Q: How does a small binder hold on to a site made largely of loops, where nonpolar side chains are mixed with charges and exposed backbone? The target is a histidine phosphatase family protein from Bacillota, possibly one domain of it, and the minibinder has 66 residues.

Target: MSKLYVVRHAQVLIEPALPSPEWALSSEGVQSARELAKRESWQGVREIWHSPEPKAIGTARAIAEHAGLTMKQHEDLRELAFAAGYLTAEEFQARVGAYFQGGQDDPAFEPYVEAQARIVQAIQDIVAQADGKDVAIVSHGRILTVLYSYLLGRRLGPEEWRSIKLPDLSVIDTGTWRVERGFLCSVSH

Starting binder: LSEAEEKSIEELMEQLKEQFKDEQRALGIENDNESDEDFKASLREFAEKLYEEMKERGIAVGQALV

Computed backbone of the complex, before any changes:
Amino acid sequence: MSKLYVVRHAQVLIEPALPSPEWALSSEGVQSARELAKRESWQGVREIWHSPEPKAIGTARAIAEHAGLTMKQHEDLRELAFAAGYLTAEEFQARVGAYFQGGQDDPAFEPYVEAQARIVQAIQDIVAQADGKDVAIVSHGRILTVLYSYLLGRRLGPEEWRSIKLPDLSVIDTGTWRVERGFLCSVSH
Amino acid sequence: LSEAEEKSIEELMEQLKEQFKDEQRALGIENDNESDEDFKASLREFAEKLYEEMKERGIAVGQALV
Repeated sequence: MSKLYVVRHAQVLIEPALPSPEWALSSEGVQSARELAKRESWQGVREIWHSPEPKAIGTARAIAEHAGLTMKQHEDLRELAFAAGYLTAEEFQARVGAYFQGGQDDPAFEPYVEAQARIVQAIQDIVAQADGKDVAIVSHGRILTVLYSYLLGRRLGPEEWRSIKLPDLSVIDTGTWRVERGFLCSVSH
Repeated sequence: LSEAEEKSIEELMEQLKEQFKDEQRALGIENDNESDEDFKASLREFAEKLYEEMKERGIAVGQALV
């Protein structure tokens, strides 16, 4: 059975002179992406598809350099669209929480149904092009929470979103579309 | 500064530690002791400056922390 490796990008360098979608990885982000690459065998993976955003490109590059993968881009792996002015961290987290709980009232966000449709279609396209081989993707925390709501059959919220690390890895069986490892899996404490 | 703004700056300080160290090394300053009070004070000034730039440019600080 083929597998889909799902990666959330690593930590960014904050550059207020640029729009935040244009921020690249920090030096710590590059290092942690390389460490993630080393912890996984990438057995059977030949291609890594990434979001067009520099943070995802940099994360994908670290993995591709380690594992000898071909890099490809898919526009619909981009982060959940959000356009509002200045917000504190608490204000942003509250609006993201409201979005996940039923989100239709916040025009600053990409509509939830449309966001879910595009990310689901993107992974279906990528897996189809892999033609039974394993494949990897690099995407973003909020849009991946929307994807995993579809895969798990329940609406995920801000706790699930915040549990995904920078970077983080999940593995999905593409024959069953079940999450086999990582993201939202309970960890014993 | 509001209570929410203070929390945002404190969160930025945690995220910015390595970026701040890199900038200090570029200036010829070596200070790896994160518990040092001069380090903490300088890191806070750095975070406050970036916070004010994000505020002026209309950047949602939560997008910076993710």

A: It has to cover the nonpolar surfaces while giving polar groups a partner in place of the water they lose. Every structure and every effect on binding discussed here is computed rather than measured. Each mutant is made from, and compared with, the best sequence so far, called the working design.

Q: What do Val61Ser and Gln63His do together in the binder's tail loop?

A: The pair is predicted to be harmful. Binder Val61 rests against target Tyr86 and shares a backbone hydrogen bond with target Leu87, while binder Gln63 touches target Phe92. The mutant cannot be placed reliably, so its contacts are unknown, and neither mutation can be singled out.

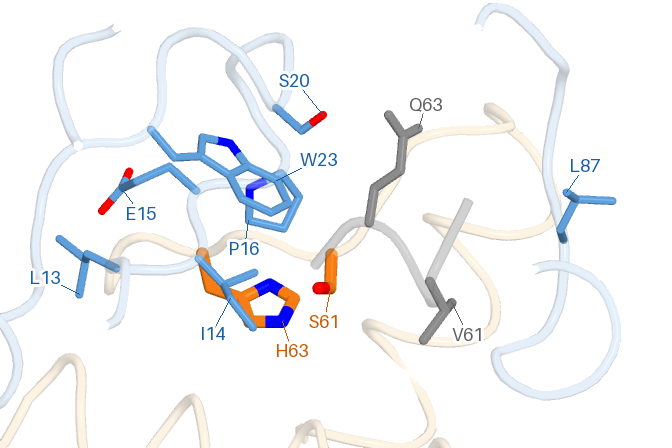
Val61Ser and Gln63His are laid onto the earlier pose near target Ile14, Trp23 and Leu87, with old side chains gray, new ones orange and target residues blue. Here and below, any dashes link polar atoms that lie close in one sampled model; some don't hold up in repeat predictions, and the text doesn't count them.

Q: And Tyr51Asn, in the binder's second helix?

A: That is predicted to be harmful too. The tyrosine lies against target Tyr86 and hydrogen-bonds to it. A small polar amide may be a poor partner for that ring, though the mutant's position is too uncertain to confirm this.

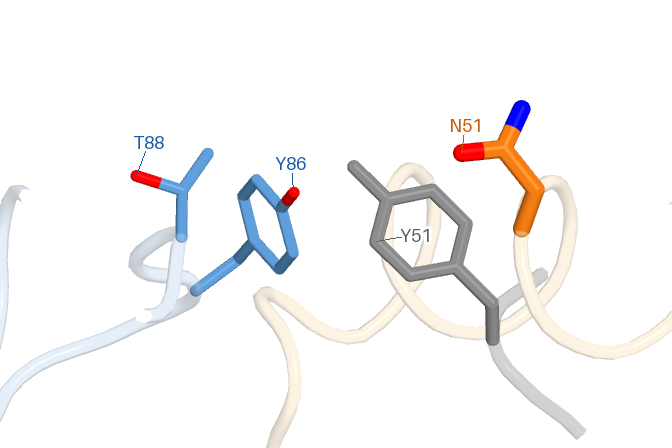
Tyr51Asn is laid onto the earlier pose beside target Tyr86 and Thr88.

Q: What about Gln63Glu in the tail?

A: It is predicted to be very helpful, and it enters the working design. Glutamate keeps the glutamine's contact with target Phe92, touches target Ser20 and forms a salt bridge with target Arg142. The two side chains are nearly the same shape, so the charge is the likely reason. Elsewhere, binder Ala60 gains a backbone hydrogen bond with target Gly85, and binder Met54 leaves target Ile14.

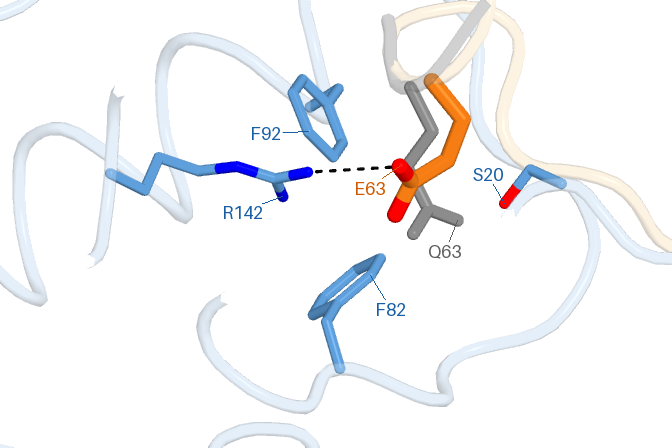
Gln63Glu is shown with target Ser20, Phe82, Phe92 and Arg142.

Q: How does Leu16Ser fare, in the first helix?

A: This mutation is also predicted to be very helpful, and it is kept. Leucine sits against target Ile14, which serine only grazes. Binder Leu50 now reaches that isoleucine, although binder Val61 loses its contact with target Tyr86. A smaller residue may let the helices settle differently around the isoleucine, but the contacts do not fully explain so large a gain.

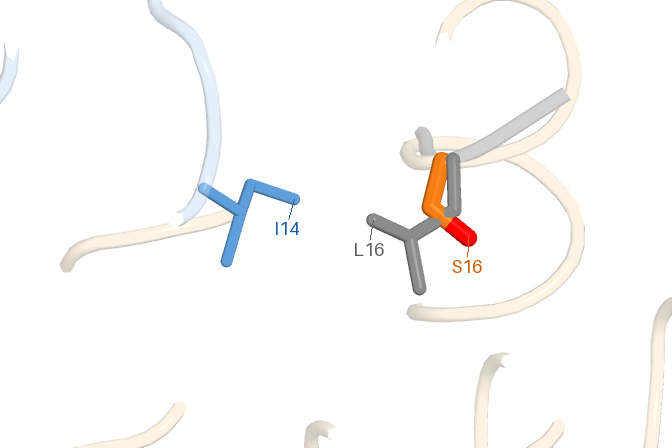
Leu16Ser is shown beside target Ile14.

Q: Suppose Ala4Glu in the first helix comes with Ala60Ser in the tail.

A: Together they are predicted to be very harmful. Binder Ala4 touches target Thr88, whereas glutamate there approaches the like charge of target Glu90. Binder Ser60 hydrogen-bonds to the backbone of target Gly85 and Leu87 but lacks the alanine's contact with target Phe92. The salt bridge from binder Glu63 also disappears. Repulsion and lost packing could both contribute.

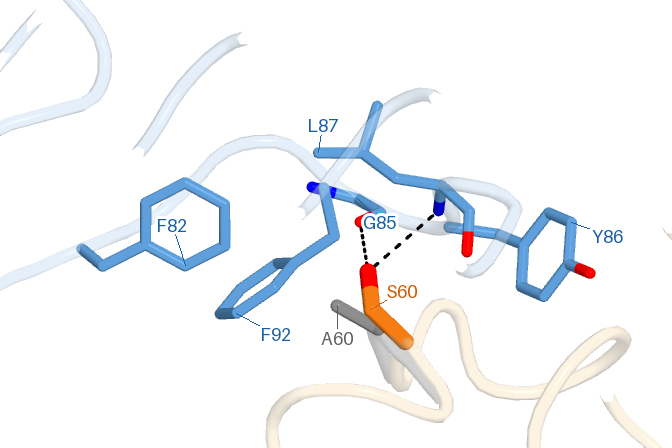
Ala60Ser is shown among target Gly85, Tyr86, Leu87 and Phe92.

Q: What happens with Glu18Gly, in the first helix?

A: On its own, it is predicted to be very harmful. The glutamate lies against target Glu28, so glycine removes a like-charge pairing along with most of that contact. Farther away, binder Glu63 gains a hydrogen bond to target Ser20 but loses its contact with target Phe92 and its bridge to target Arg142. Those distant losses may outweigh the local relief.

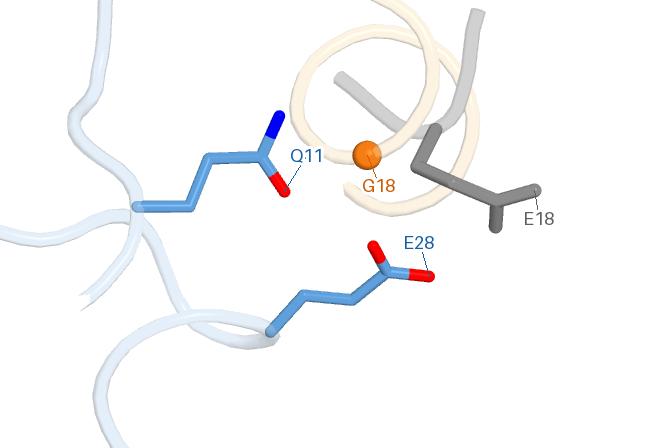
Glu18Gly is shown with target Gln11 and Glu28.

Q: And Gln19Met with Lys55Arg, one in each helix?

A: The prediction is that this pair is very harmful. Binder Gln19 fits against target Leu13 and Ile14 and hydrogen-bonds to the latter's backbone, while binder Lys55 lies along target Tyr86. Methionine has no amide to make that bond, which may matter, but there is no dependable pose and the two effects cannot be separated.

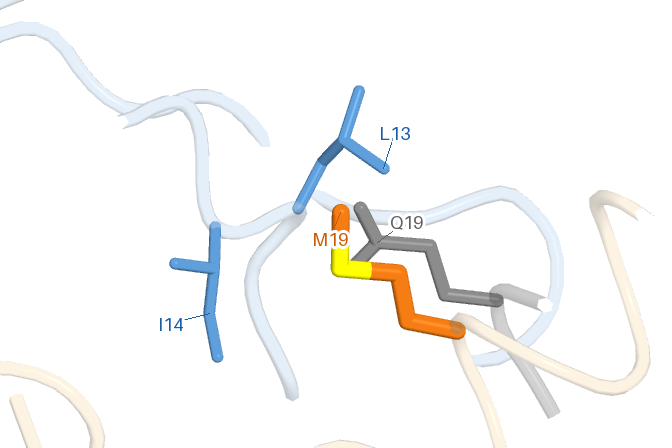
Gln19Met is shown near target Leu13 and Ile14.

Q: What if Glu18Gly is paired with Tyr51Val?

A: That combination is predicted to be helpful, and both mutations join the working design. Glycine again removes the charge beside target Glu28, and this time binder Glu63 keeps its salt bridge. Valine gives up the hydrogen bond to target Tyr86 but still touches it, now joined by binder Met54 and Val61. Binder Arg57 and Gly58 lose hydrogen bonds to the target's backbone.

Valine may let a nonpolar cluster close around the ring in a way asparagine would not. It never appears alone, so the credit belongs to the pair, and the effect of Glu18Gly evidently depends on context.

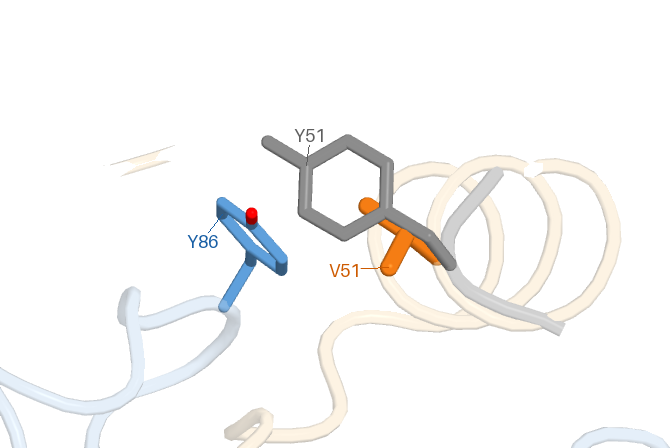
Tyr51Val is shown beside target Tyr86.

Q: What does Gln19Val do by itself?

A: It is predicted to be very harmful. Valine still touches target Leu13 but loses both the packing and the backbone hydrogen bond at target Ile14. Binder Met54 also parts from target Pro16. This position seems to need glutamine's reach and its amide.

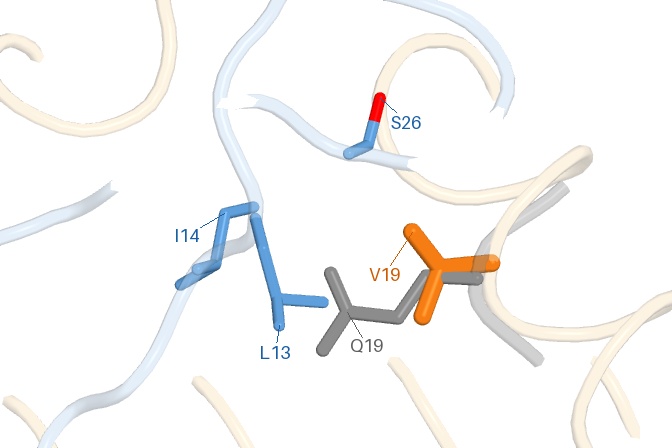
Gln19Val is shown with target Leu13, Ile14 and Ser26.

Q: How about Ser16Tyr and Gln19Ser, a helical turn apart?

A: This mutant's changes are predicted to be very harmful. The tyrosine packs against target Ile14, while binder Ser19 trades the glutamine's contacts for hydrogen bonds to target Gln11 and Glu28. Binder Asp22 loses its bond to target Ser27. The new bonds apparently do not compensate, though renewed bulk at binder position 16 could share the blame.

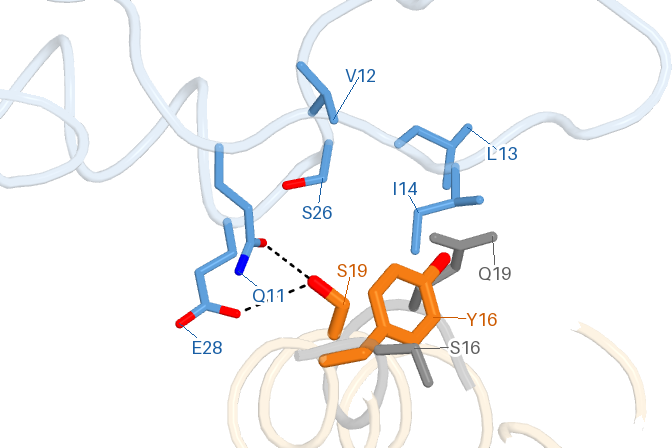
Ser16Tyr and Gln19Ser are shown near target Gln11, Leu13, Ile14 and Glu28.

Q: Back in the tail, what comes of Val61Met with Glu63Gln?

A: The two are predicted to be very harmful. Methionine retains the valine's contacts and adds packing against target Leu87. Glutamine hydrogen-bonds to target Ser20 and Arg142, but loses the salt bridge and moves from target Phe92 to Trp23. Binder Ala60 also loses its bond to target Gly85. The missing charge is a plausible cause, although methionine may contribute.

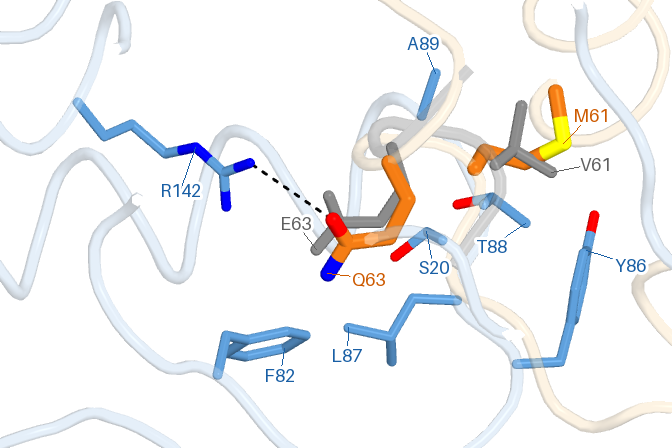
Val61Met and Glu63Gln are shown with target Ser20, Tyr86, Leu87 and Arg142.

Q: And Glu63Ala alone?

A: Alanine is predicted to be harmful there. It touches target Trp23 in place of Ser20, Phe92 and Arg142. New contacts appear elsewhere, including binder Glu11 against target Ala89, but they seem not to repay the lost salt bridge and the lost hydrogen bonds to target Ser27 and Gly85.

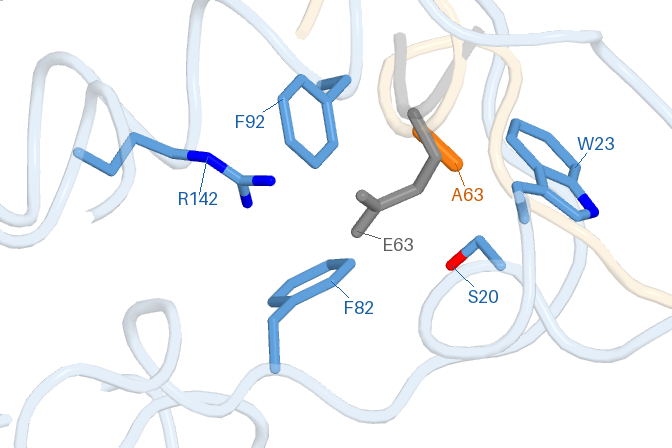
Glu63Ala is shown with target Ser20, Trp23, Phe92 and Arg142.

Q: What about Arg57Asn, at the end of the second helix?

A: It is predicted to be harmless but no real gain, so the working design keeps arginine. Arginine touches target Ala17, whereas asparagine rests on target Pro16 and hydrogen-bonds to its backbone. One hold on this loop appears about as good as the other.

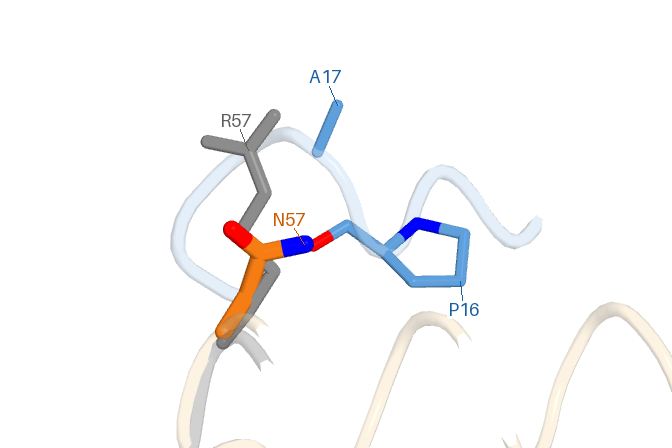
Arg57Asn is shown beside target Pro16 and Ala17.

Q: And Val66Asp, at the tip of the tail?

A: The predicted effect is neutral, and valine stays. Valine only brushes target Arg8 and Leu166. Aspartate forms salt bridges with target Arg8 and Arg142, and both touches and hydrogen-bonds to target Trp161, but it also nears the negative target Glu79. That repulsion, with the cost of shedding water, may cancel the gains.

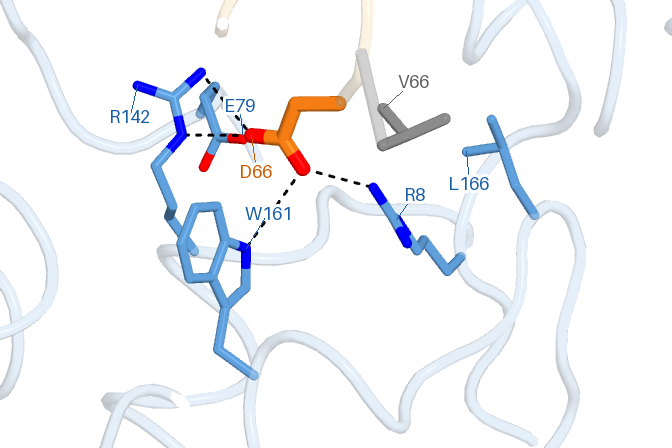
Val66Asp is shown among target Arg8, Glu79, Arg142 and Trp161.

Q: What does Glu63Ile do?

A: It is predicted to be harmful. Isoleucine keeps the contact with target Phe92 and adds target Trp23, but cannot pair with target Arg142. Binder Val51 and Met54 also come away from target Tyr86. Nonpolar packing seems an inadequate substitute for the charge.

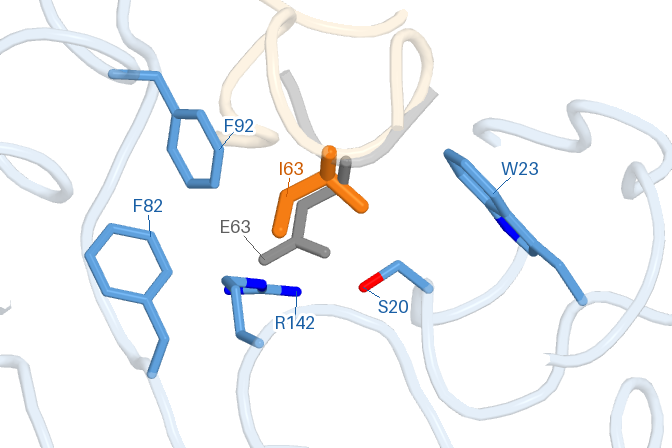
Glu63Ile is shown with target Ser20, Trp23, Phe92 and Arg142.

Q: Which design ranks highest overall?

A: The one carrying Leu16Ser, Glu18Gly, Tyr51Val and Gln63Glu. It is predicted to be far better than the start, and its interface is modelled with confidence.

Its sequence is: LSEAEEKSIEELMEQSKGQFKDEQRALGIENDNESDEDFKASLREFAEKLVEEMKERGIAVGEALV

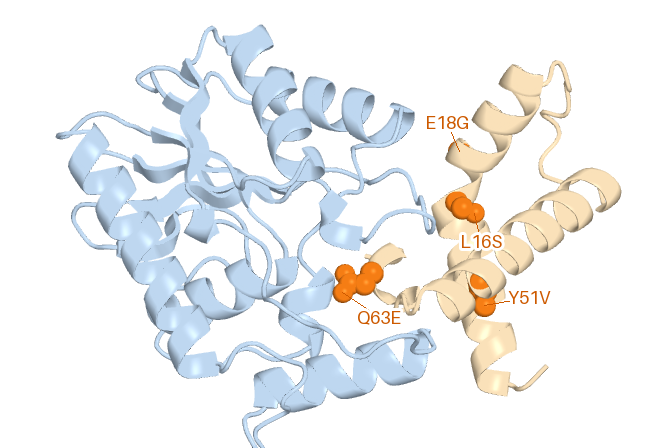
The whole final complex is shown with the target pale blue, the binder pale orange and the side chains that differ from the start as orange spheres.

Q: So what does this target want from a binder?

A: The predictions favor glutamate at binder position 63, pairing with target Arg142, and glutamine at binder position 19, reaching the backbone of target Ile14. They prefer a small residue at binder position 16. They also favor nonpolar packing around target Tyr86, supplied by binder Val51, Met54 and Val61, while the backbone of binder Ala60 and Val61 bonds to that same target loop.

They argue against uncharged residues at binder position 63, shorter or nonpolar ones at 19, asparagine at 51, and glycine at 18 without valine at 51. A negative charge near target Glu90 also looks worth avoiding, though that evidence comes only from a double mutant.